The surface of acetyl-coenzyme A synthetase considered here posed a problem of mixed chemistry. Prolines, leucine and tyrosine offered nonpolar patches, but acidic and basic side chains lay close by, so a binder had to cover the former without stranding the latter away from water. The binder was an antibody Fv, and a script chose its mutations, making each on the best design so far, called the template. All structures and binding outcomes below were predicted by computer, and none was measured.

Target: MDDVIKSSGYRIGPFEVESALMEHPAVLECAVTPVPDPARGQAIKATVVLTKEYSPSEELIKELQVYVKKATAPYKYPRIIEFTEALPKTVSGKIKRAVIRERDRLAYEQLS

Starting Fv: VH: QVQLQQSDAELVKPGASVKISCKASGYDITSSFHHWAKQKPEQGLEWIGYIIYGSGLFKYNEKFKGKATLTADKSSSTAYMQLNSLTSEDSAVYFCKRTAKDHWGQGTTLTVSS VL: DIQMTQSPASLSVSVGETVTITCRASENVGKFFAWYQQKQGKSPQLLVYAASNLADGVPSRFSGSGSGTQYSLKINSLQSEDFGSYYCQHLTIFSATFGGGTRLEIK

The two are predicted to dock like this:
């Protein structure tokens, strides 16, 4: 239950957003986590590893956001998409979303 | 003490590229945000983007997409900003900065002139 | 993208006066908000972080206030060294936006 993202009064499951992103041919793997957002409570952030055929770009970010809106709902798209070469994983290969959340939390603390 | 020392002023021709450096001391550059800003006298400060070298996180202001490329070199404790396809609109002072609470670098003046 | 509307663009005032500079954000930015002072030919210097906290070494005649979308910087009893430019900024780990700036000039 701690994985639920609370944005604009909605409760959003990260797996639904991740599943939608994974349908796009550009996405090799992704992790969806919340970040602070004063206007919305939390914002949806996706950390995305691209397939080798795609390169990071603002155009690709907008394309992925539109795709998720269409595949789920307008309030469920990730407002923030960050590209990375690899996601943090356990020795068994499970994505360590808590590492991403904690790193982002610490980075936001540096701003305040 | 944290210090950010930027490279010297540059005079370059249109169409060229330039790479501005920001040498950091007093912290591990791979764990910190490196922001860059542009300032023309008539336009004030414009944010260019940031990089957190060690985590792979980055973000560019849409205006500077394709214009600026941010990198960092851990071994030299230096952050870099490369500006491509220079025009007179790129003539400005460019600043690097670590975090909201830290000092800015001293600025690097870029003049693009034929 | 968040827009920051700063006003006034310039002020001509005398030493000893009290000045208020305002900044409006296009949406609630909470405490992700800062004020900077920039003297001519120098780098910007942090005055206020997290909307209302004075940075180290900043005189108590400066104060920041506001929340949500409306923010103000107040300078009580202006000193000669306070002339220059002032900028508001919204900053997160994913984006940053400066206000247009306010030039504070001696009358």
């Amino acid at each position: 239950m701690d994985d639920v993202i609370k944005s604009s009064g909605y409760r959003i499951g990260p797996f639904e957003v991740e599943s939608a992103l994974m349908e796009h041919p550009a996405v090799l793997e992704c992790a969806v986590t919340p970040v602070p957002d004063p206007a919305r409570g939390q914002a949806i952030k996706a950390t995305v590893v691209l397939t080798k055929e795609y390169s990071p770009s603002e155009e690709l970010i907008k394309e992925l956001q539109v795709y998720v809106k269409k595949a789920t709902a307008p309030y469920k798209y990730p407002r923030i998409i960050e590209f990375t070469e690899a996601l943090p994983k356990t020795v068994s290969g499970k994505i360590k979303r808590a590492v991403i959340r904690e790193r982002d939390r610490l980075a936001y603390e540096q701003l305040s | 003490q944290v210090q950010l020392q930027q490279s010297d002023a540059e005079l370059v021709k249109p169409g060229a590229s330039v790479k501005i450096s920001c040498k950091a001391s007093g912290y591990d550059i791979t764990s910190s945000f490196h922001h860059w800003a542009k300032q023309k006298p008539e336009q004030g400060l414009e944010w260019i983007g940031y990089i957190i070298y060690g985590s792979g996180l980055f973000k560019y202001n849409e205006k500077f997409k394709g214009k600026a490329t941010l990198t960092a070199d851990k071994s030299s404790s230096t952050a870099y900003m490369q500006l491509n396809s220079l025009t007179s609109e790129d003539s400005a002072v460019y600043f690097c900065k670590r975090t909201a609470k830290d000092h800015w670098g001293q600025g690097t003046t870029l003049t693009v002139s034929s | 993208d968040i827009q920051m509307t700063q006003s006034p663009a310039s002020l001509s005032v005398s030493v000893g006066e009290t000045v208020t500079i305002t900044c409006r954000a296009s949406e609630n930015v909470g405490k992700f908000f800062a004020w900077y002072q920039q003297k001519q030919g120098k780098s910007p210097q942090l005055l206020v972080y997290a909307a209302s906290n004075l940075a180290d070494g900043v005189p108590s005649r400066f104060s920041g206030s506001g929340s949500g979308t409306q923010y103000s910087l107040k300078i009580n009893s202006l000193q000669s060294e306070d002339f220059g430019s002032y900028y508001c900024q919204h900053l997160t780990i994913f984006s940053a936006t400066f206000g247009g700036g306010t030039r504070l000039e001696i009358k």

H: and L: mark residues of the antibody's heavy and light chains, and residues without a prefix belong to the target. Numbering runs sequentially along each chain.

## Mutant 1: L:V29T

L:Val29, in CDR-L1, only grazed Pro38. When introduced into the starting Fv, L:V29T was predicted to impair binding severely. The mutant could not be placed reliably on the target. Threonine is about valine's size but polar, so the valine may have been supporting the loop from within.

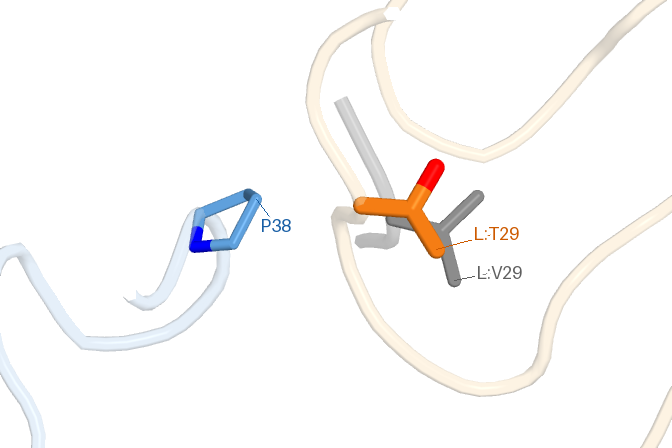
L:V29T overlaid on the template's pose near Pro38, with the old side chain in gray, the new one in orange and the target in blue. These views use one predicted model apiece and draw its polar contacts as dashes; only those that persist from model to model count as bonds in the text.

## Mutant 2: L:I93R

L:Ile93, in CDR-L3, rested against Ala107, Tyr108 and Leu111 on a target helix. The L:I93R mutant, modelled with the target, was seemingly a weaker binder. It docked differently, with the arginine forming a salt bridge to Glu23, hydrogen-bonding to Ser19 and touching Ala20 and Ala71. The original nonpolar patch probably had little to offer a charge.

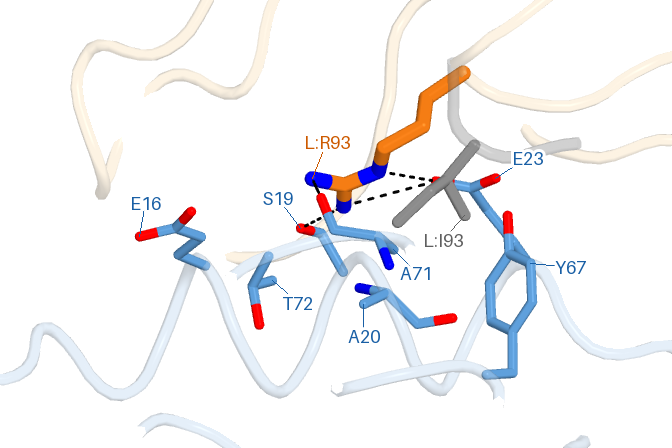
L:I93R, with the template overlaid on the new pose, among Glu16, Ser19, Ala20, Glu23 and Ala71.

## Mutant 3: L:F32L

L:F32L replaced a CDR-L1 ring that touched Pro36, Pro38, Tyr108 and Leu111. Predicted binding was greatly diminished, and no convincing complex emerged. Leucine is hydrophobic too, but it likely could not span the prolines and the helix as a flat ring did.

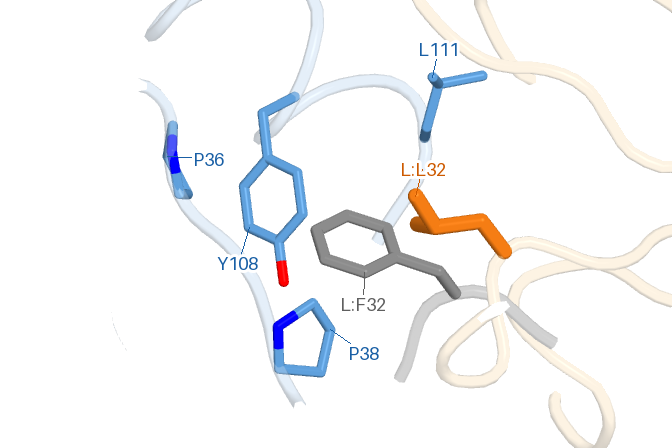
L:F32L beside Pro36, Pro38, Tyr108 and Leu111.

## Mutant 4: L:G30D

L:Gly30, in CDR-L1, made glancing contact with Pro38. Against the template, L:G30D was computed to be much weaker, and its position on the target was uncertain. There may have been too little room for a side chain, or the loop may have needed glycine's backbone freedom.

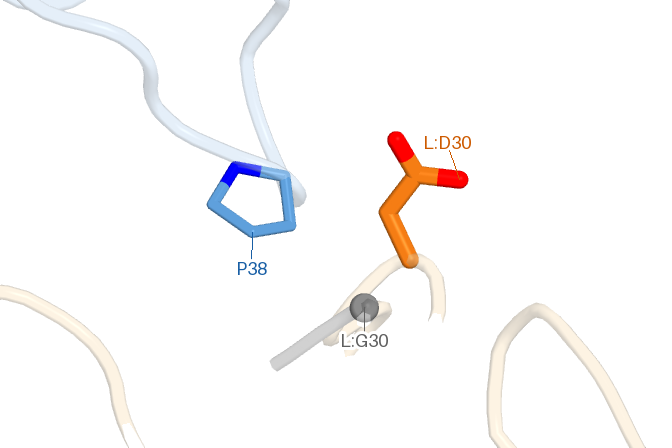
L:G30D next to Pro38.

## Mutant 5: L:I93Y

Tyrosine took the place of L:Ile93, which had lain against Ala107, Tyr108 and Leu111. With L:I93Y, the antibody was expected to bind far less tightly. No dependable pose was found. Taken with the arginine result, this suggested that the position suited a compact, nonpolar side chain.

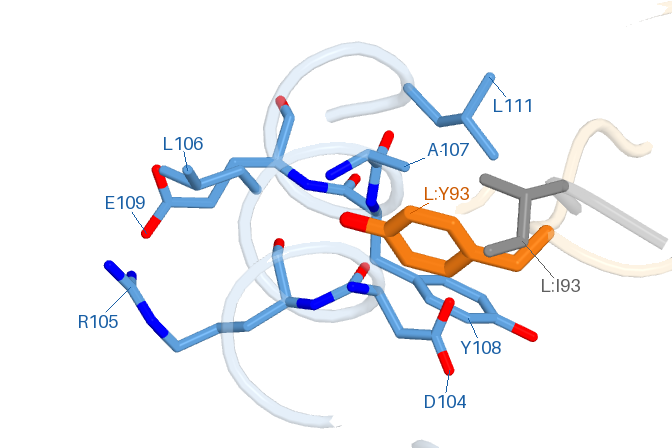
L:I93Y overlaid on the template's pose, with target residues including Ala107, Tyr108 and Leu111.

## Mutant 6: L:F32I

L:F32I put a branched chain where the ring had met Pro36, Pro38, Tyr108 and Leu111. The predicted outcome, relative to the template, was a large loss. As with leucine, the complex was poorly defined, which suggested that hydrophobicity alone was insufficient here.

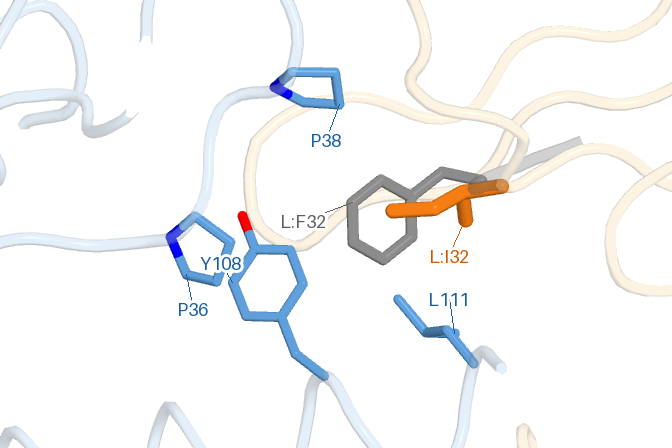
L:F32I overlaid on the template's pose beside Pro36, Pro38, Tyr108 and Leu111.

## Mutant 7: L:L91N

L:Leu91, in CDR-L3, leaned on Leu111. Introducing L:L91N greatly improved predicted binding, and this mutant became the template.

The asparagine still touched Leu111, but contacts shifted elsewhere. H:Ser31 gained a backbone hydrogen bond to Gln110, H:Phe33 met Leu111 and H:Phe58 met Ile61, while L:Ile93 let go of Ala107 and Leu111. The smaller, more polar residue may have let the heavy chain settle closer to the target.

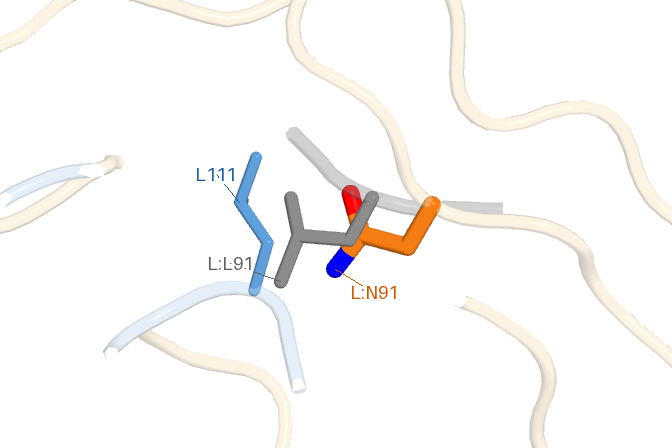
L:L91N next to Leu111.

## Mutant 8: H:A100K

In the new template, H:Ala100 of CDR-H3 was hydrogen-bonded to Gln110, backbone to backbone. The modelled H:A100K mutant appeared to be a much weaker binder, with no well-defined pose. Lysine could in principle make the same backbone bond, so its length or charge was the likelier obstacle.

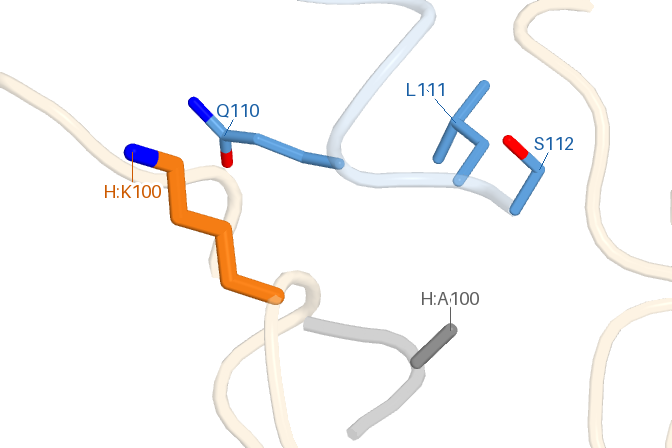
H:A100K overlaid on the template's pose near Gln110, Leu111 and Ser112.

## Mutant 9: H:S55R

H:S55R replaced a CDR-H2 serine that hydrogen-bonded to Glu82. Computed binding was enhanced, and the mutation joined L:L91N in the template.

The arginine lay against Glu82 and formed salt bridges with it and Asp104. Pairing with these acids apparently outweighed the nearness of the positive Lys45 and Arg103. Across the interface, L:Asn28 also gained a main-chain hydrogen bond with Ala39.

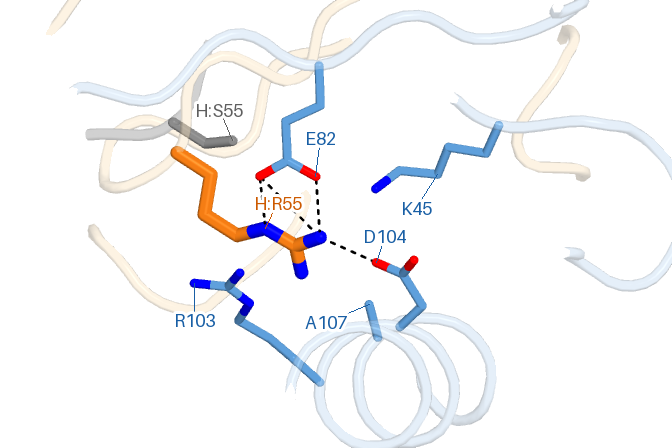
H:S55R among Lys45, Glu82, Arg103, Asp104 and Ala107.

## Mutant 10: H:R55L

H:R55L exchanged that arginine, with its links to Glu82 and Asp104 and its positive neighbors, for a neutral residue. Compared with the template, it was predicted to be far weaker. The leucine touched Glu102 and Arg103 instead, while H:Phe33 parted from Gln110 and H:Leu57 from Glu82. The salt bridges had probably helped hold the heavy chain in register.

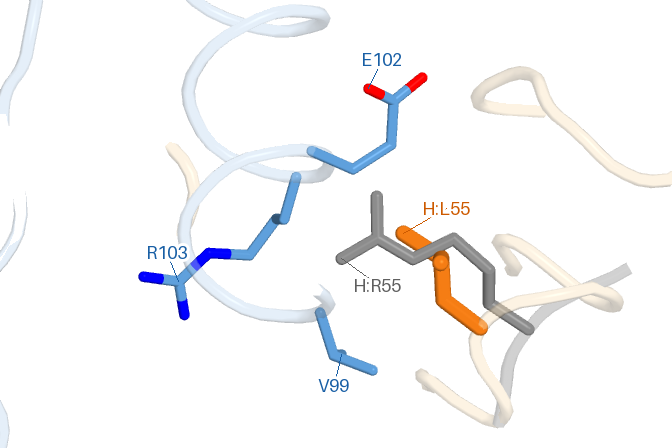
H:R55L, with the template overlaid on the new pose, near Val99, Glu102 and Arg103.

## Mutant 11: L:T92D

L:Thr92, in CDR-L3, just brushed Leu111 in this template. With L:T92D, the Fv was expected to bind much less tightly, and it could not be docked with confidence. A carboxylate is costly to strip of water, which may have mattered so near a leucine.

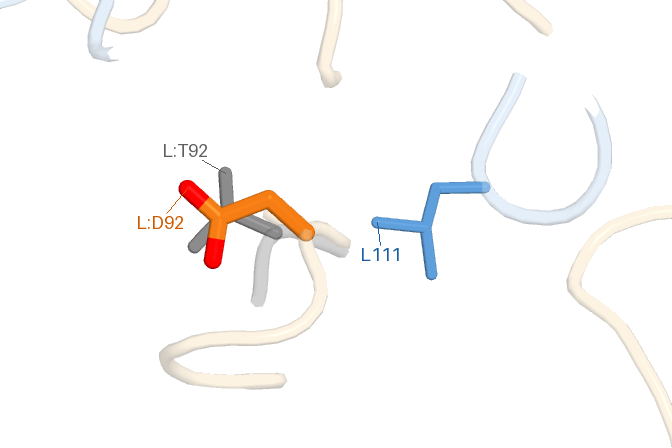
L:T92D overlaid on the template's pose next to Leu111.

## Mutant 12: H:I52H

H:Ile52, in CDR-H2, had no consistent contact with the target. The computed result for H:I52H was a large loss of binding. Histidine found no regular partner either, but H:Ser31 and H:Phe33 lost their hold on Gln110. The isoleucine may have been bracing neighboring CDR-H1.

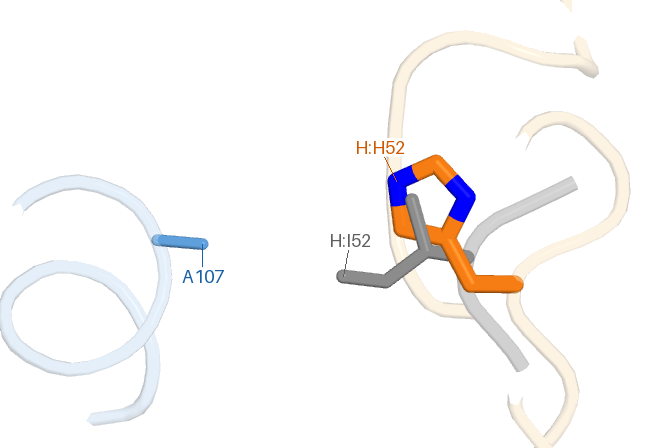
H:I52H shown with Ala107.

## Mutant 13: L:G30S

L:G30S added a small side chain where glycine had skimmed Pro38. In this binder, it was predicted to impair binding heavily. The serine sat against Pro38, but L:Asn28 lost contact with Ala39, and H:Phe33 lost its backbone hydrogen bond to Gln110. Since neutral serine and charged aspartate both fared badly, space or backbone shape seemed to be the constraint.

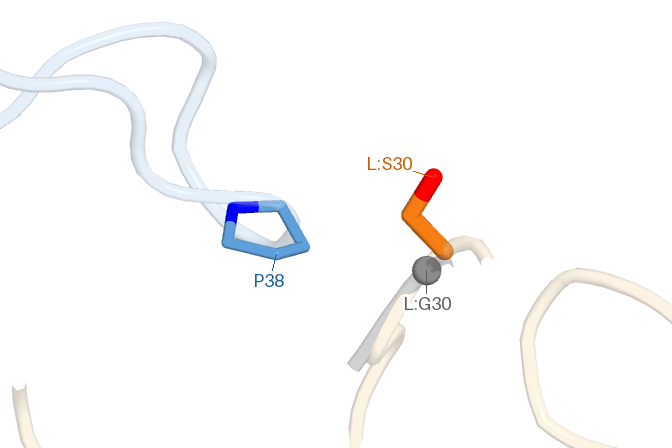
L:G30S beside Pro38.

## Mutant 14: H:R55Y

Tyrosine replaced H:Arg55, the partner of Glu82 and Asp104. Modelled in complex, H:R55Y looked like a far weaker binder and yielded no trustworthy pose. Neither tyrosine nor leucine can form salt bridges, which pointed to arginine's charge as more important than its bulk.

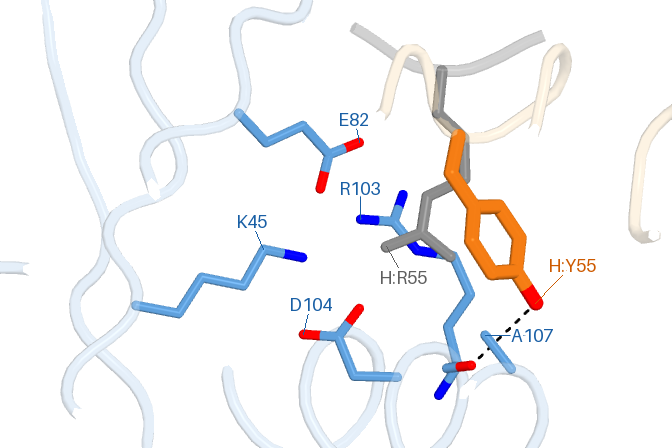
H:R55Y among Lys45, Glu82, Arg103, Asp104 and Ala107.

## Mutant 15: H:Y50G

H:Y50G removed a CDR-H2 ring that made no persistent target contact. Predicted binding fell sharply. The glycine also stayed out of contact. H:Phe33 traded Ala107 for Tyr108 and, like H:Ser31, lost its backbone hydrogen bond to Gln110, while L:Asn91 regained a lapsed contact with Leu111. The tyrosine had probably supported the binding surface from behind.

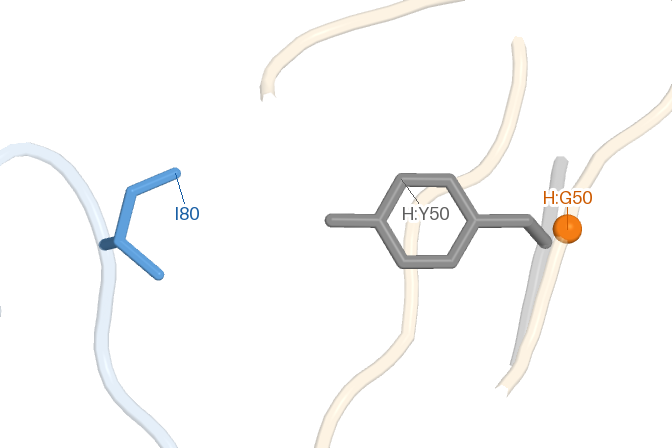
H:Y50G shown with Ile80.

## Mutant 16: L:E27F

L:Glu27, in CDR-L1, touched Ala39 and formed a salt bridge with Arg40, though it also lay near the acidic Asp37. Set against the template, L:E27F was computed to be weaker. The ring hardly reached Ala39, L:Asn28 stopped packing there, and H:Ala100 lost its contacts with Gln110 and Leu111. The salt bridge was apparently worth more than any relief from repulsion.

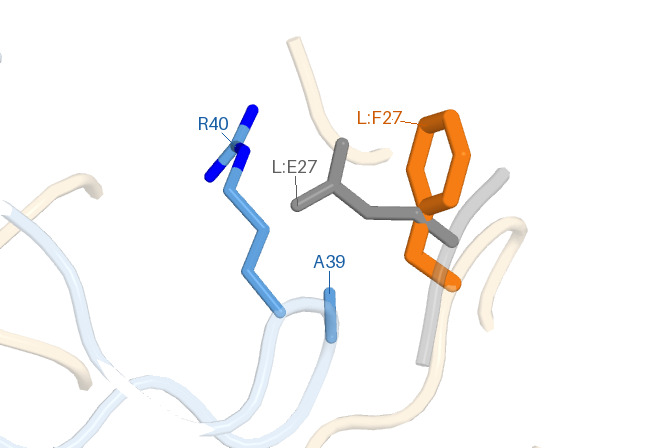
L:E27F beside Ala39 and Arg40.

## Mutant 17: L:F32V

By now L:Phe32 touched Pro38, Tyr108, Leu111 and Ser112. With L:F32V, binding was expected to be far looser, and no reliable complex was obtained. Valine thus behaved like leucine and isoleucine, strengthening the inference that this position needed the breadth of a ring.

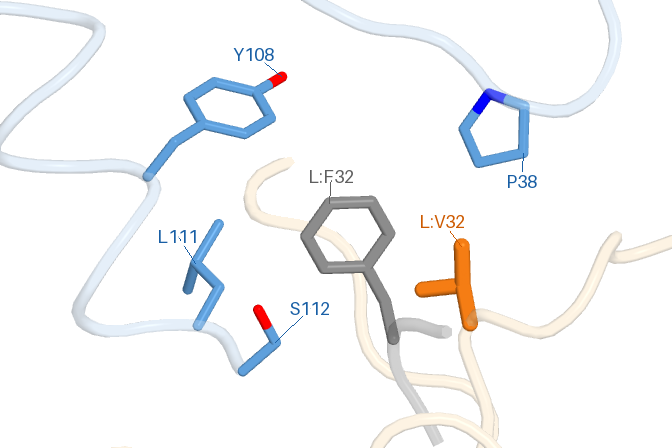
L:F32V overlaid on the template's pose near Pro38, Tyr108, Leu111 and Ser112.

## Mutant 18: H:S32W

H:Ser32, in CDR-H1, made only faint contact with Gln110. The predicted outcome for H:S32W was a gain over the template, and the mutation was kept.

The tryptophan packed against Gln110, although H:Ala100 no longer touched Leu111 and L:Ala50 drew away from Ser112. The broad indole probably helped by covering a glutamine that the heavy chain already held through hydrogen bonds.

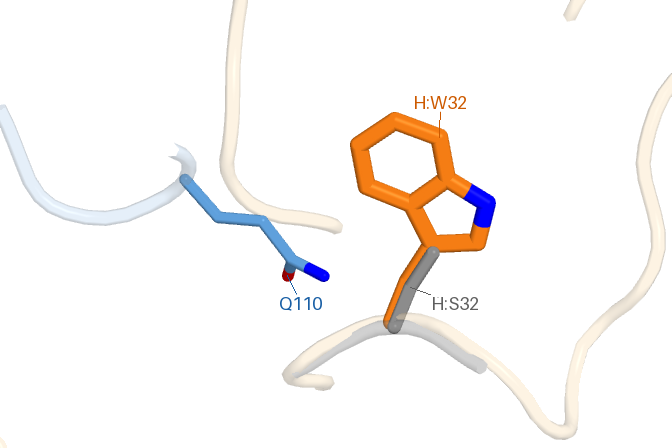
H:S32W next to Gln110.

## What the predictions favored

The best design carried L:L91N + H:S55R + H:S32W. It was predicted to bind far better than the starting Fv, and its interface was modelled with confidence.

Final Fv: VH: QVQLQQSDAELVKPGASVKISCKASGYDITSWFHHWAKQKPEQGLEWIGYIIYGRGLFKYNEKFKGKATLTADKSSSTAYMQLNSLTSEDSAVYFCKRTAKDHWGQGTTLTVSS VL: DIQMTQSPASLSVSVGETVTITCRASENVGKFFAWYQQKQGKSPQLLVYAASNLADGVPSRFSGSGSGTQYSLKINSLQSEDFGSYYCQHNTIFSATFGGGTRLEIK

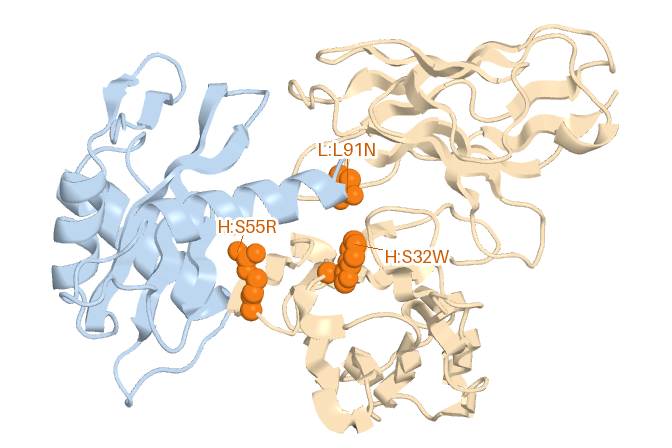
The final complex, with the target in pale blue, the binder in pale orange and the side chains of L:L91N + H:S55R + H:S32W as orange spheres.

The predictions favored a close grip on the helix bearing Gln110. H:Ser31, H:Phe33, H:Thr99 and H:Ala100 hydrogen-bonded to that residue, mostly through backbone atoms, and the large ring of H:Trp32 lay against it. On the light chain, aromatic L:Phe32 linked the helix to Pro38, and compact, nonpolar L:Ile93 met Ile80 and Tyr108. L:Asn91 was preferred to leucine, probably for indirect reasons, since it had no steady target contact in the final model.

They also favored matched charges around that center: positive H:Arg55 for Glu82 and Asp104, and negative L:Glu27 for Arg40. H:Lys65 paired with Glu58, and H:Phe58 and L:Phe94 packed broadly, but these positions were never varied.

The changes to avoid, by these predictions, were aliphatic substitutes for L:Phe32, bulky polar ones for L:Ile93, uncharged ones for H:Arg55 or L:Glu27, and new charges at H:Ala100 or L:Thr92. Even residues with little or no target contact were best left as they were: tiny L:Gly30, nonpolar L:Val29 and H:Ile52, and aromatic H:Tyr50, which probably kept the loops in the shape this target preferred.